# Nanobody variants against a DUF427 domain-containing protein

This site on a DUF427 domain-containing protein from Spirochaetia mixes aromatic and aliphatic side chains with acids, bases and exposed backbone, spread over strands and loops. A binder has to cover the nonpolar parts while compensating any polar group that it takes out of water. All structures and outcomes here were predicted by a model, and none was tested in the laboratory.

Target sequence: MAEHYAEIQKVEGPFRVEYNGNVLAESDYAMELQEYHPSYEFQPVYYLPDSALHKDEFQSNDHQTSCPIKGKAAYLDLKLDGETVENIAWTYPNPLESARELENTYAFDPAKKVKIFRNGEQITRWGIRKKS

Starting nanobody sequence: EVQLVESGGGLVQPGGSLRLSCAASGFTLSKRANSWVRQAPGKGLEWIGTIDQDGNTDYNPSLKSLVTISRDNSKNTLYLQMNSLRAEDTATYYCAAFPAGTLDTSVPPMHYWGQGTTVTVSS

Co-folded model of the target and the binder:
Amino acid sequence: MAEHYAEIQKVEGPFRVEYNGNVLAESDYAMELQEYHPSYEFQPVYYLPDSALHKDEFQSNDHQTSCPIKGKAAYLDLKLDGETVENIAWTYPNPLESARELENTYAFDPAKKVKIFRNGEQITRWGIRKKS
Amino acid sequence: EVQLVESGGGLVQPGGSLRLSCAASGFTLSKRANSWVRQAPGKGLEWIGTIDQDGNTDYNPSLKSLVTISRDNSKNTLYLQMNSLRAEDTATYYCAAFPAGTLDTSVPPMHYWGQGTTVTVSS
């Protein structure tokens, strides 16, 4: 059966998230979400625990999206130095059972000029590519 | 604001046909790969097929003879044509749009999903 599904595992850091030279989050670990699709390869997405966030600059908003694998996503804006970056991060407050390990974790959108580092190296690959 | 909205679901008799629509707003469908998937009650997600940015389609081999995916870029809308429907085709049908290419930093990495539309095949 051709399926679209996800697997989640805890992976070692250290992880650091930056925006314009400002550190937004730091963690010794992340939850790595790896999606599988019959036709496409997905790059993993890293979710950091809420305790890792440098919280004073984030603000919840009312944007929501749904995923039949992960559940309903809620989003954060970054408010920093008079600038607002909408939907810079997301979380699943009530994840579906298959994604329960993402509870209380946050992922960041690299298209919003966020830089994500693992073990001092910037993660520069994201998104998906067609197989074969 | 990004949104995908499926429509066209409902009750259909076995042997019938149905066309589902997925209207996108807030982004351009043809800049992403677009998929249809379905979830029968109590089951996992089953991939139906995908149309890429260039319009090339790829289908689940077990469904290939029964379905056709198309996209009308002028209406920013994705379609799923289903023929010869059977009771086992009863499911919630979802459309999704996801980035293509691992080096395209201008396209957000997250998938956009619709809320789903329910198709019930019953006499």
């Amino acid at each position: 059966m051709a399926e679209h599904y996800a697997e989640i595992q805890k992976v070692e850091g250290p992880f650091r998230v930056e925006y314009n030279g400002n550190v937004l989050a730091e963690s010794d670990y992340a939850m790595e979400l790896q999606e599988y699709h019959p036709s496409y390869e997905f790059q993993p997405v890293y979710y950091l625990p809420d305790s890792a966030l440098h919280k004073d600059e984030f603000q919840s908003n009312d944007h929501q999206t749904s995923c039949p694998i992960k559940g309903k996503a809620a989003y954060l804006d970054l408010k920093l130095d008079g600038e607002t970056v909408e939907n810079i991060a997301w979380t699943y407050p009530n994840p579906l059972e298959s994604a329960r390990e993402l509870e209380n974790t946050y992922a960041f959108d690299p298209a919003k000029k966020v830089k994500i580092f693992r073990n001092g190296e910037q993660i520069t690959r994201w998104g998906i590519r067609k197989k074969s | 604001e990004v949104q995908l909205v499926e429509s066209g679901g409902g009750l259909v008799q076995p042997g019938g046909s149905l066309r589902l629509s997925c209207a996108a707003s807030g982004f351009t469908l043809s800049k992403r790969a677009n998929s249809w998937v379905r979830q029968a009650p109590g089951k996992g997600l089953e991939w139906i097929g995908t149309i890429d940015q260039d319009g090339n389609t790829d289908y689940n081999p077990s469904l290939k003879s029964l379905v056709t995916i198309s996209r009308d870029n002028s209406k920013n809308t994705l379609y799923l044509q289903m023929n010869s429907l059977r009771a086992e085709d009863t499911a919630t049908y979802y459309c999704a749009a996801f980035p293509a290419g691992t080096l395209d930093t201008s396209v957000p990495p997250m998938h956009y999903w619709g809320q789903g539309t329910t198709v019930t095949v019953s006499s």

Numbering is sequential along each chain and follows no antibody scheme. In the starting design, the binder's framework met the target around Ala2, His37 and Pro68, while CDR3 reached target Tyr40, Trp90, Trp126 and Ile128. Each mutant was built on the best design so far and compared with it.

## 1. Leucine in place of Met110

With leucine in place of Met110 in CDR3, the mutant performed about as well as the starting design in silico, and the edit was not kept. Methionine had rested against target Tyr75 and Trp90. Leucine could not be placed reliably, so whether it filled the same role was unclear.

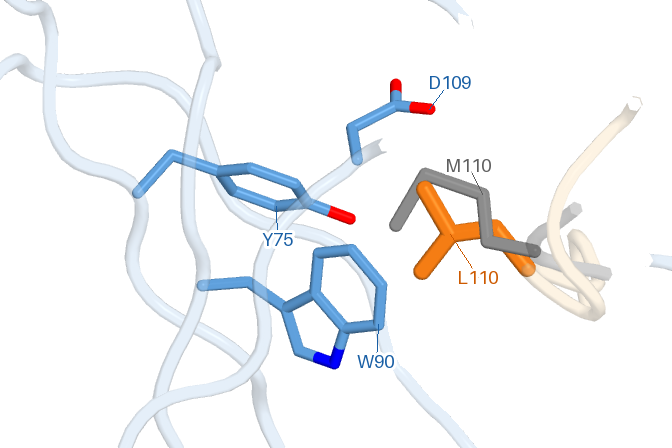
Leucine (orange) in place of binder Met110 (gray), with target Tyr75, Trp90 and Asp109 in blue. Each close-up shows one of several predicted models, with close polar atoms joined by dashes; a bond that most other predictions lack is treated as absent in the text.

## 2. Aspartate in place of Leu103

Aspartate in place of Leu103 in CDR3 was predicted to strengthen binding greatly. Leucine had made no lasting contact, whereas aspartate formed a salt bridge with target Arg125, and binder Phe98 also came against target His37. Turning an idle hydrophobic side chain into a partner for a nearby positive charge probably explained the gain. The edit was carried forward.

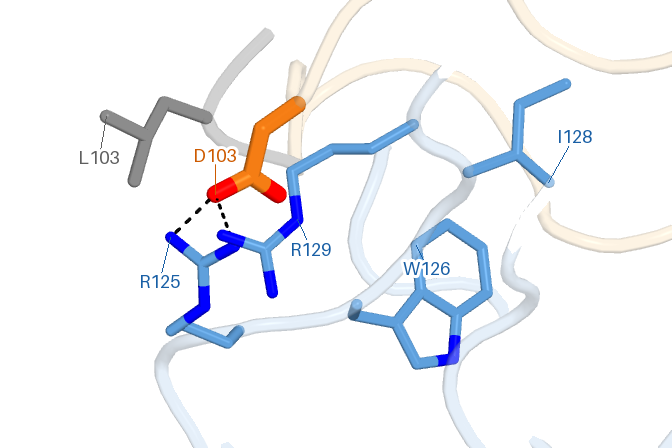
Aspartate in place of binder Leu103, with target Arg125, Trp126, Ile128 and Arg129.

## 3. Methionine in place of Pro99

The calculation disfavored methionine in place of Pro99 in CDR3, and proline stayed. Both residues only grazed target Ile128. Elsewhere, binder Pro109 lost contact with target Trp126, and binder His111 lost its hydrogen bond to target Glu35 while gaining contact with Ile128. Proline restricts the backbone, so its removal may have unsettled the loop.

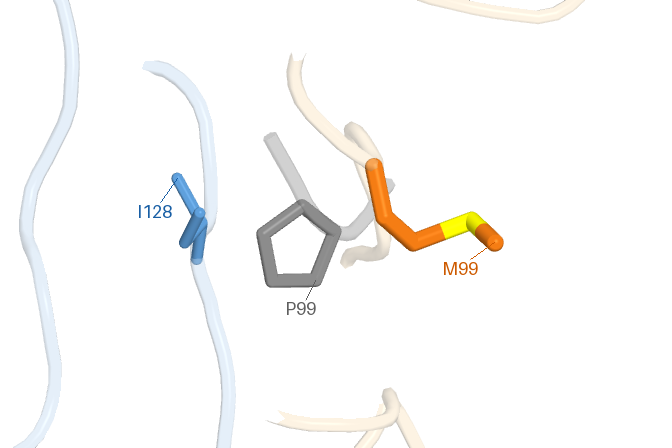
Methionine in place of binder Pro99, with target Ile128.

## 4. Proline in place of Phe98

The mutant with proline in place of Phe98 in CDR3 was expected to be a much weaker binder and was dropped. The phenyl ring had lain among target His37, Tyr40, Phe42 and Ile128, while proline's position was uncertain. Its small ring was probably unable to cover this largely aromatic patch.

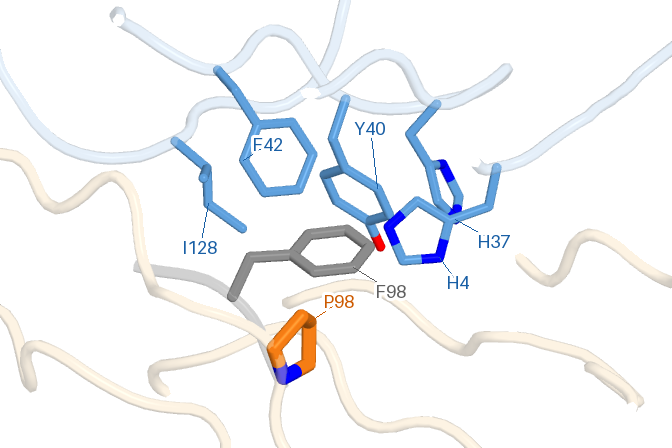
Proline in place of binder Phe98, with target His4, His37, Tyr40, Phe42 and Ile128.

## 5. Tyrosine in place of Phe98

Tyrosine in place of Phe98 underperformed in silico, so phenylalanine remained. The new ring still touched target His37 and Ile128 and lay against His4, to which it hydrogen-bonded, but it lost Tyr40 and Phe42. Accommodating the hydroxyl apparently cost more in aromatic contact than the hydrogen bond returned.

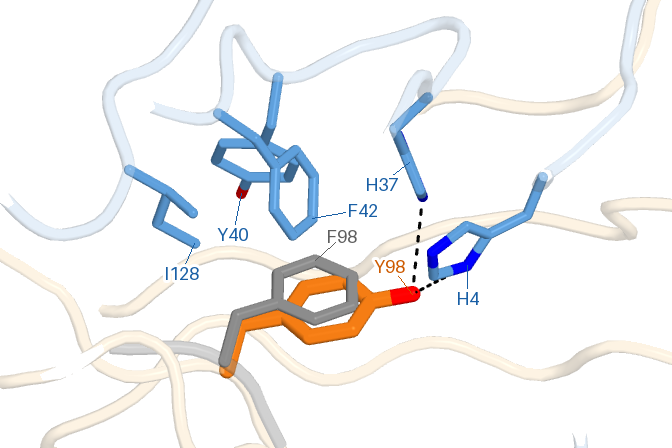
Tyrosine in place of binder Phe98, with target His4, His37, Tyr40, Phe42 and Ile128.

## 6. Glutamine in place of Met110

Glutamine in place of Met110 left predicted binding about the same and was not adopted. Like methionine, it leaned on target Trp90. Binder Pro99 gained a backbone hydrogen bond with target Ile128, while binder Ser35 and Phe98 lost their contacts with target His37, and binder Asp52 its salt bridge with target Lys130. Together with the leucine result, this suggested a tolerant position.

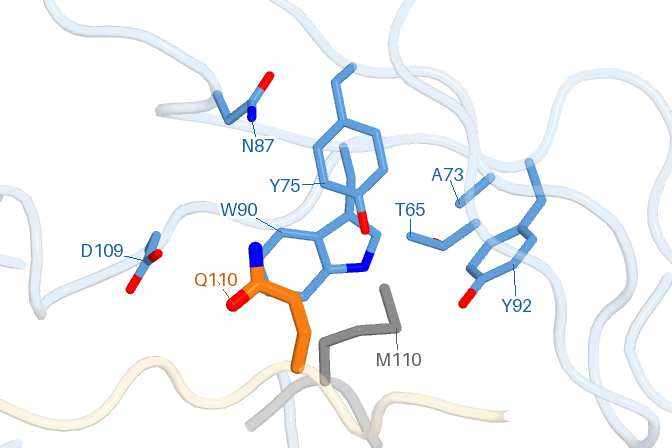
Glutamine in place of binder Met110, with target residues including Tyr75, Trp90 and Asp109.

## 7. Glutamate in place of Asp52

The calculation was indifferent to glutamate in place of Asp52 in CDR2, and aspartate stayed. The longer acid preserved the salt bridge with target Lys130 and added a hydrogen bond to target Tyr40, while binder Ser35 lost its bond to target His37. These changes may have offset each other, or mattered little.

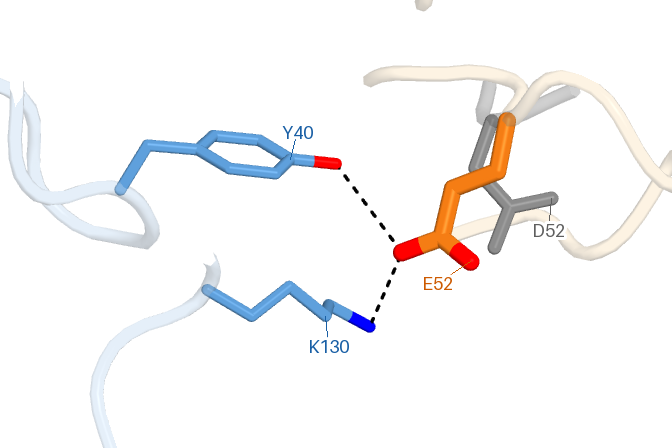
Glutamate in place of binder Asp52, with target Tyr40 and Lys130.

## 8. Tyrosine in place of Ser35

Tyrosine in place of Ser35 in CDR1 was predicted to weaken binding sharply and was discarded. Serine had hydrogen-bonded to target His37, and the model gave no dependable placement for tyrosine. Other mutants had lost that bond without penalty, so crowding by the large ring seemed the likelier cause.

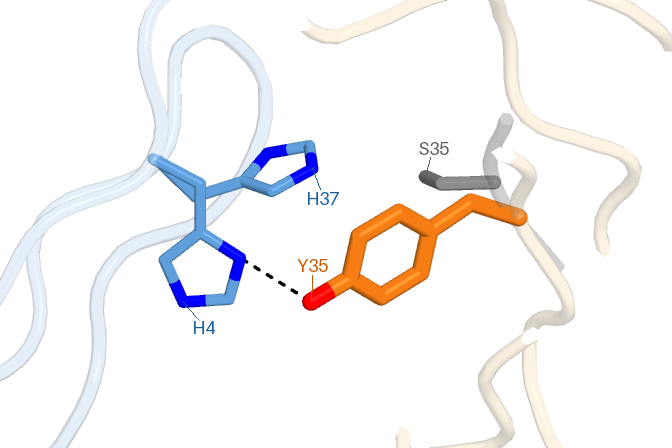
Tyrosine in place of binder Ser35, with target His4 and His37.

## 9. Tryptophan in place of Pro108

A weaker binder was expected with tryptophan in place of Pro108 in CDR3, and the edit was set aside. Proline had sat against target Ala111, whereas tryptophan only brushed target Gly127. Binder Glu46 gained contact with target Met1 and binder Asp104 a salt bridge with target Arg125, but binder Ser35 lost its bond to target His37. The indole seemed to add bulk without finding a surface to cover.

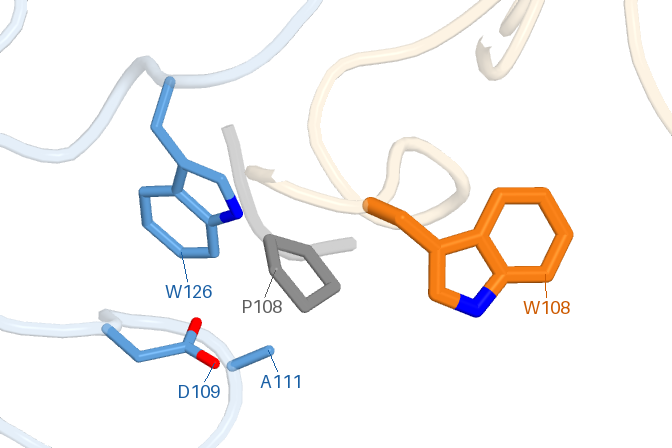
Tryptophan in place of binder Pro108, with target Asp109, Ala111 and Trp126.

## 10. Isoleucine in place of Ala33 and aspartate in place of Thr105

Combining isoleucine in place of Ala33 in CDR1 with aspartate in place of Thr105 in CDR3, this mutant far outperformed the best design so far in silico. Both edits were carried forward. Isoleucine kept alanine's contact with target Tyr40 and also reached Ile128. Threonine had skimmed target Pro110, Arg125 and Trp126, and aspartate touched Pro110 and Ala111 just as lightly.

Binder Pro99 gained a backbone hydrogen bond with target Ile128, while binder Ser35 and Phe98 parted from target His37, and binder Asp52 from target Lys130. Fuller nonpolar contact and an extra acid near a basic region were both plausible benefits, but neither edit could be credited alone.

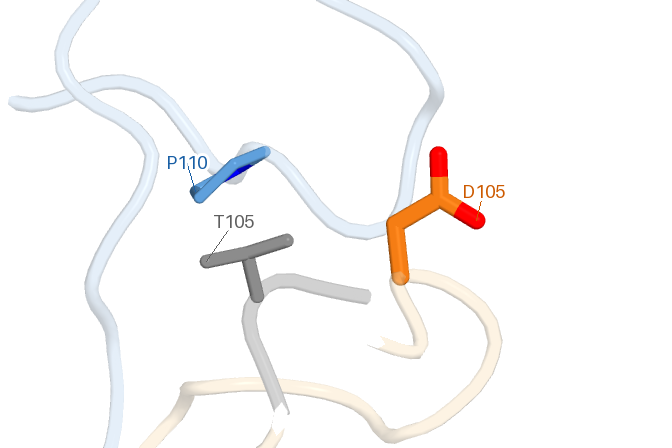
Aspartate in place of binder Thr105, with target Pro110 and the earlier binder superimposed on the new pose.

## 11. Glutamate in place of Gly101

Glutamate in place of Gly101 in CDR3 was strongly favored by the calculation and was kept. Glycine had offered only a backbone hydrogen bond with target Ile128. Glutamate retained it and lay along target Gln43, Arg125 and Arg129, hydrogen-bonding to the glutamine and forming salt bridges with the arginines. Binder Thr102 and Val107 also gained hydrogen bonds from their backbones to target Trp126. The carboxylate probably both matched the local charge and steadied the loop.

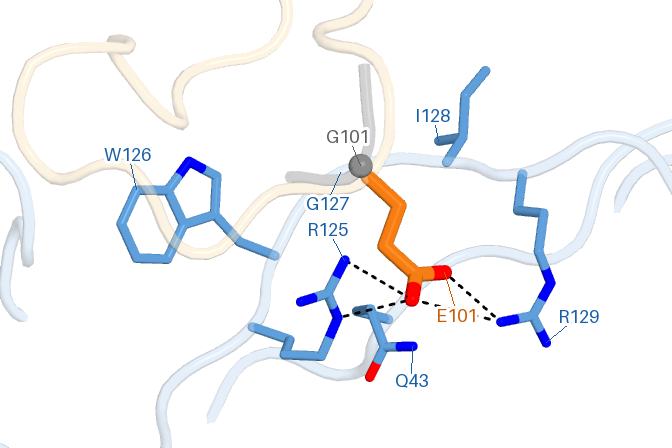
Glutamate in place of binder Gly101, with target Gln43 and Arg125 through Arg129.

## 12. Arginine in place of His111

With arginine in place of His111 in CDR3, binding was predicted to weaken, so histidine was retained. Histidine had hydrogen-bonded to target Glu35 and touched Phe42. Arginine kept the Phe42 contact, formed a salt bridge with Glu35 and bonded to the backbone of target Gln43. However, binder Thr102 lost its hold on target Trp126, and binder Asp103 on target Arg125, which may have outweighed the local gains.

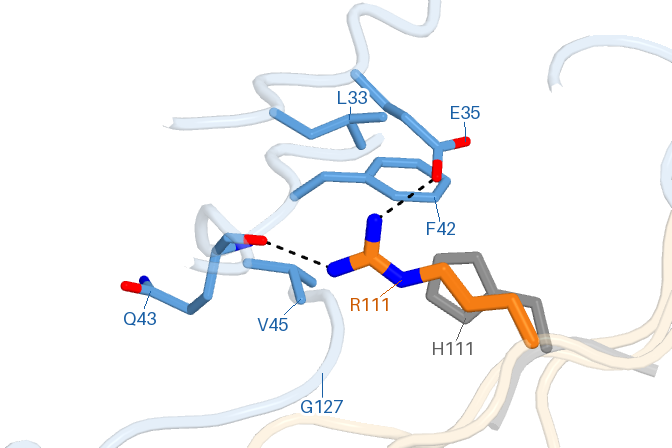
Arginine in place of binder His111, with target residues including Glu35, Phe42 and Gln43.

## 13. Tyrosine in place of His111

Tyrosine in place of His111 roughly matched the best design so far in silico and was not taken up. Its ring lay against target Glu35 and Phe42 without histidine's hydrogen bond to Glu35. That bond therefore seemed dispensable when a ring filled the space and the other contacts held.

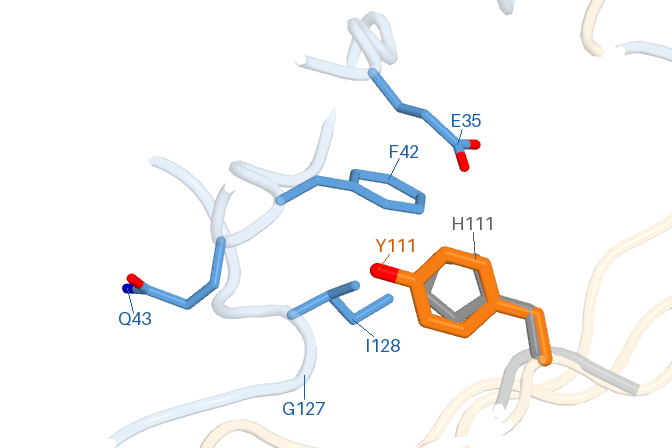
Tyrosine in place of binder His111, with target residues including Glu35, Phe42 and Ile128.

## 14. Glycine in place of Thr102

Glycine in place of Thr102 in CDR3 was disfavored by the calculation and went no further. Threonine had rested on target Trp126 and paired with its backbone, whereas glycine made no persistent contact. Binder Asp103 lost its salt bridge and binder Val107 its bond to Trp126, although binder Met110 reached target Tyr75. Glycine can form the same backbone bonds, so added flexibility or the missing side-chain contact was the likely cause.

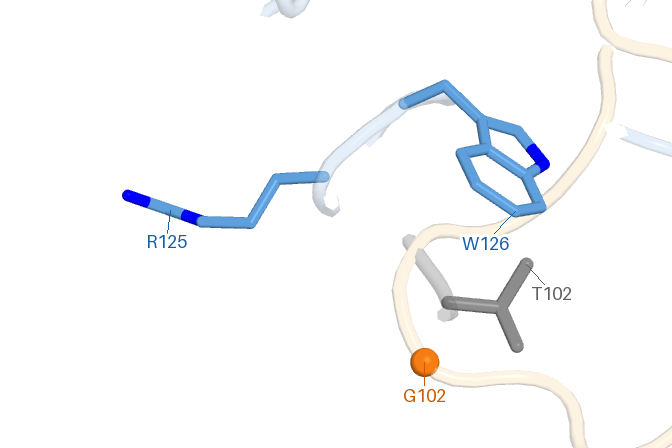
Glycine in place of binder Thr102, with target Arg125 and Trp126.

## 15. Methionine in place of Phe98 and valine in place of Asp104

Methionine in place of Phe98 together with valine in place of Asp104, both in CDR3, underperformed by a wide margin in silico. Neither was kept. Methionine preserved contact with target Phe42 and Ile128 but lost His4, and valine lacked aspartate's faint touch on target Trp126. Binder Thr102 no longer rested on Trp126, though binder Glu101 and Pro108 gained contact with target Ile128 and Ala111, respectively. Losing the ring, the charge or both could have been responsible.

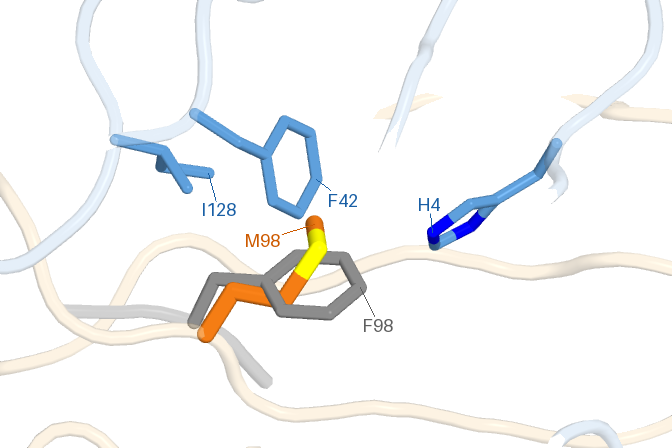
Methionine in place of binder Phe98, with target His4, Phe42 and Ile128.

## 16. Valine in place of Ile33

The mutant with valine in place of Ile33 in CDR1 was expected to be a weaker binder, and isoleucine stayed. Valine still touched target Tyr40 and Ile128, while binder Thr102 and Val107 lost contacts with target Trp126. The shorter side chain may have filled the space less well, but its own contacts did not explain the result.

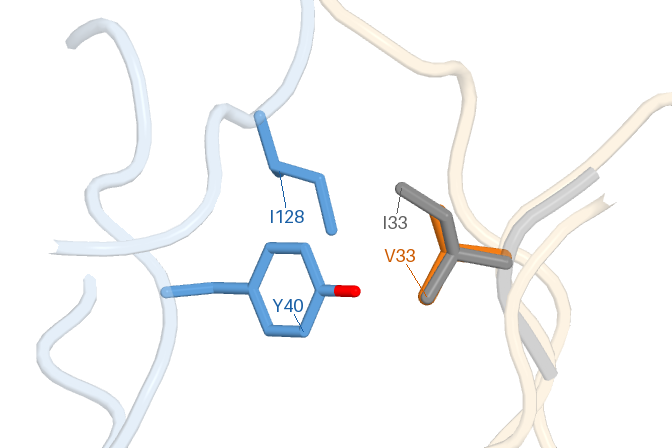
Valine in place of binder Ile33, with target Tyr40 and Ile128.

## 17. Valine in place of Glu101

Valine in place of Glu101 was predicted to weaken binding greatly and was rejected. It kept the backbone bond with target Ile128 and touched Gln43, Gly127 and Ile128, but the salt bridges with Arg125 and Arg129 and the hydrogen bond to Gln43 vanished. Binder Thr102 and Val107 also released target Trp126, and new contacts by binder Glu1, Pro99 and Pro108 did not compensate. As with glycine, the comparison pointed to the value of a carboxylate here.

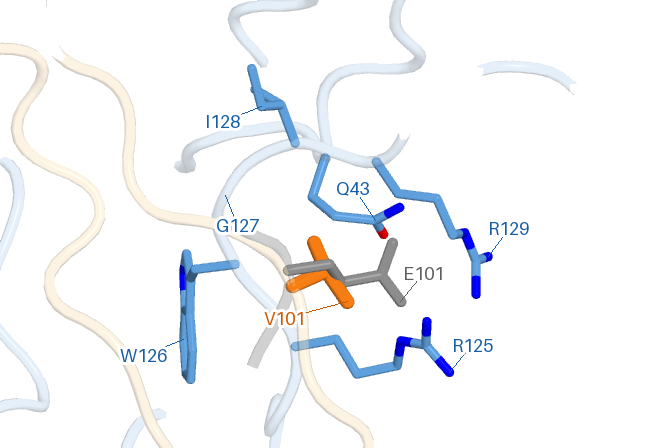
Valine in place of binder Glu101, with target Gln43 and Arg125 through Arg129.

## 18. Aspartate in place of Pro99

Aspartate in place of Pro99 underperformed in silico and was left out. The backbone bond with target Ile128 survived, and binder Pro108 gained contact with target Ala111, but binder Thr102 and Asp103 disengaged from target Trp126 and Arg125. As with methionine, the losses lay further along CDR3, suggesting that proline helped shape the loop.

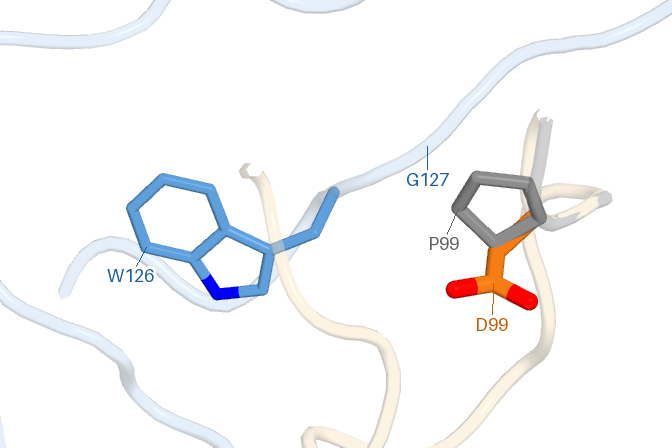
Aspartate in place of binder Pro99, with target Trp126 and Gly127.

## The resulting design and what the target wants

The best design overall was mutant 11, which differed from the start at Ile33, Glu101, Asp103 and Asp105. It was expected to be a much stronger binder than the starting design, and its interface was modelled with confidence. In that model, binder Asp105 also formed a salt bridge with target Lys113.

Final nanobody sequence: EVQLVESGGGLVQPGGSLRLSCAASGFTLSKRINSWVRQAPGKGLEWIGTIDQDGNTDYNPSLKSLVTISRDNSKNTLYLQMNSLRAEDTATYYCAAFPAETDDDSVPPMHYWGQGTTVTVSS

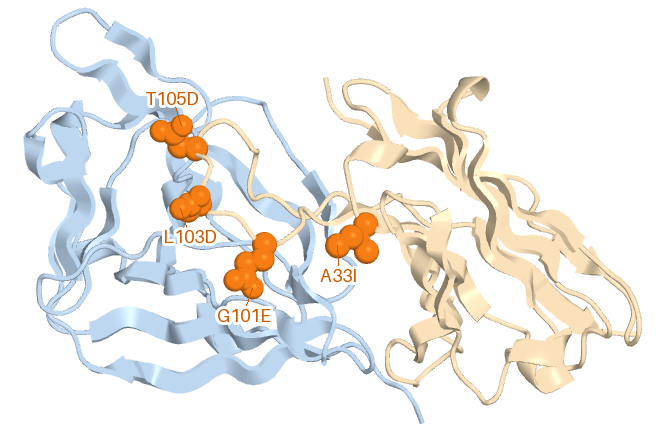
The whole final complex, with the target in pale blue, the binder in pale orange and the side chains that differ from the start as orange spheres.

The predictions favored a CDR3 that followed the target's Arg125 to Arg129 segment, presenting acids at binder positions 101 and 103 to the arginines and pairing backbones through binder Pro99, Glu101 and Thr102. An acid at 105 fitted this pattern but was never tested alone. For the nonpolar patch at target Tyr40, Phe42 and Ile128, they favored phenylalanine at binder position 98 and isoleucine over valine at 33. Framework Leu45, Trp47, Tyr94 and Trp113 supplied further contact but were not varied.

The calculation tolerated either acid at binder position 52, leucine or glutamine at 110, and histidine or tyrosine at 111. It disfavored large aromatics at 35 and 108, replacement of Phe98 or Pro99, removal of the acid at 101, glycine at 102 and arginine at 111. Added charge was favored where it found a partner and left the rest of CDR3 seated on the target.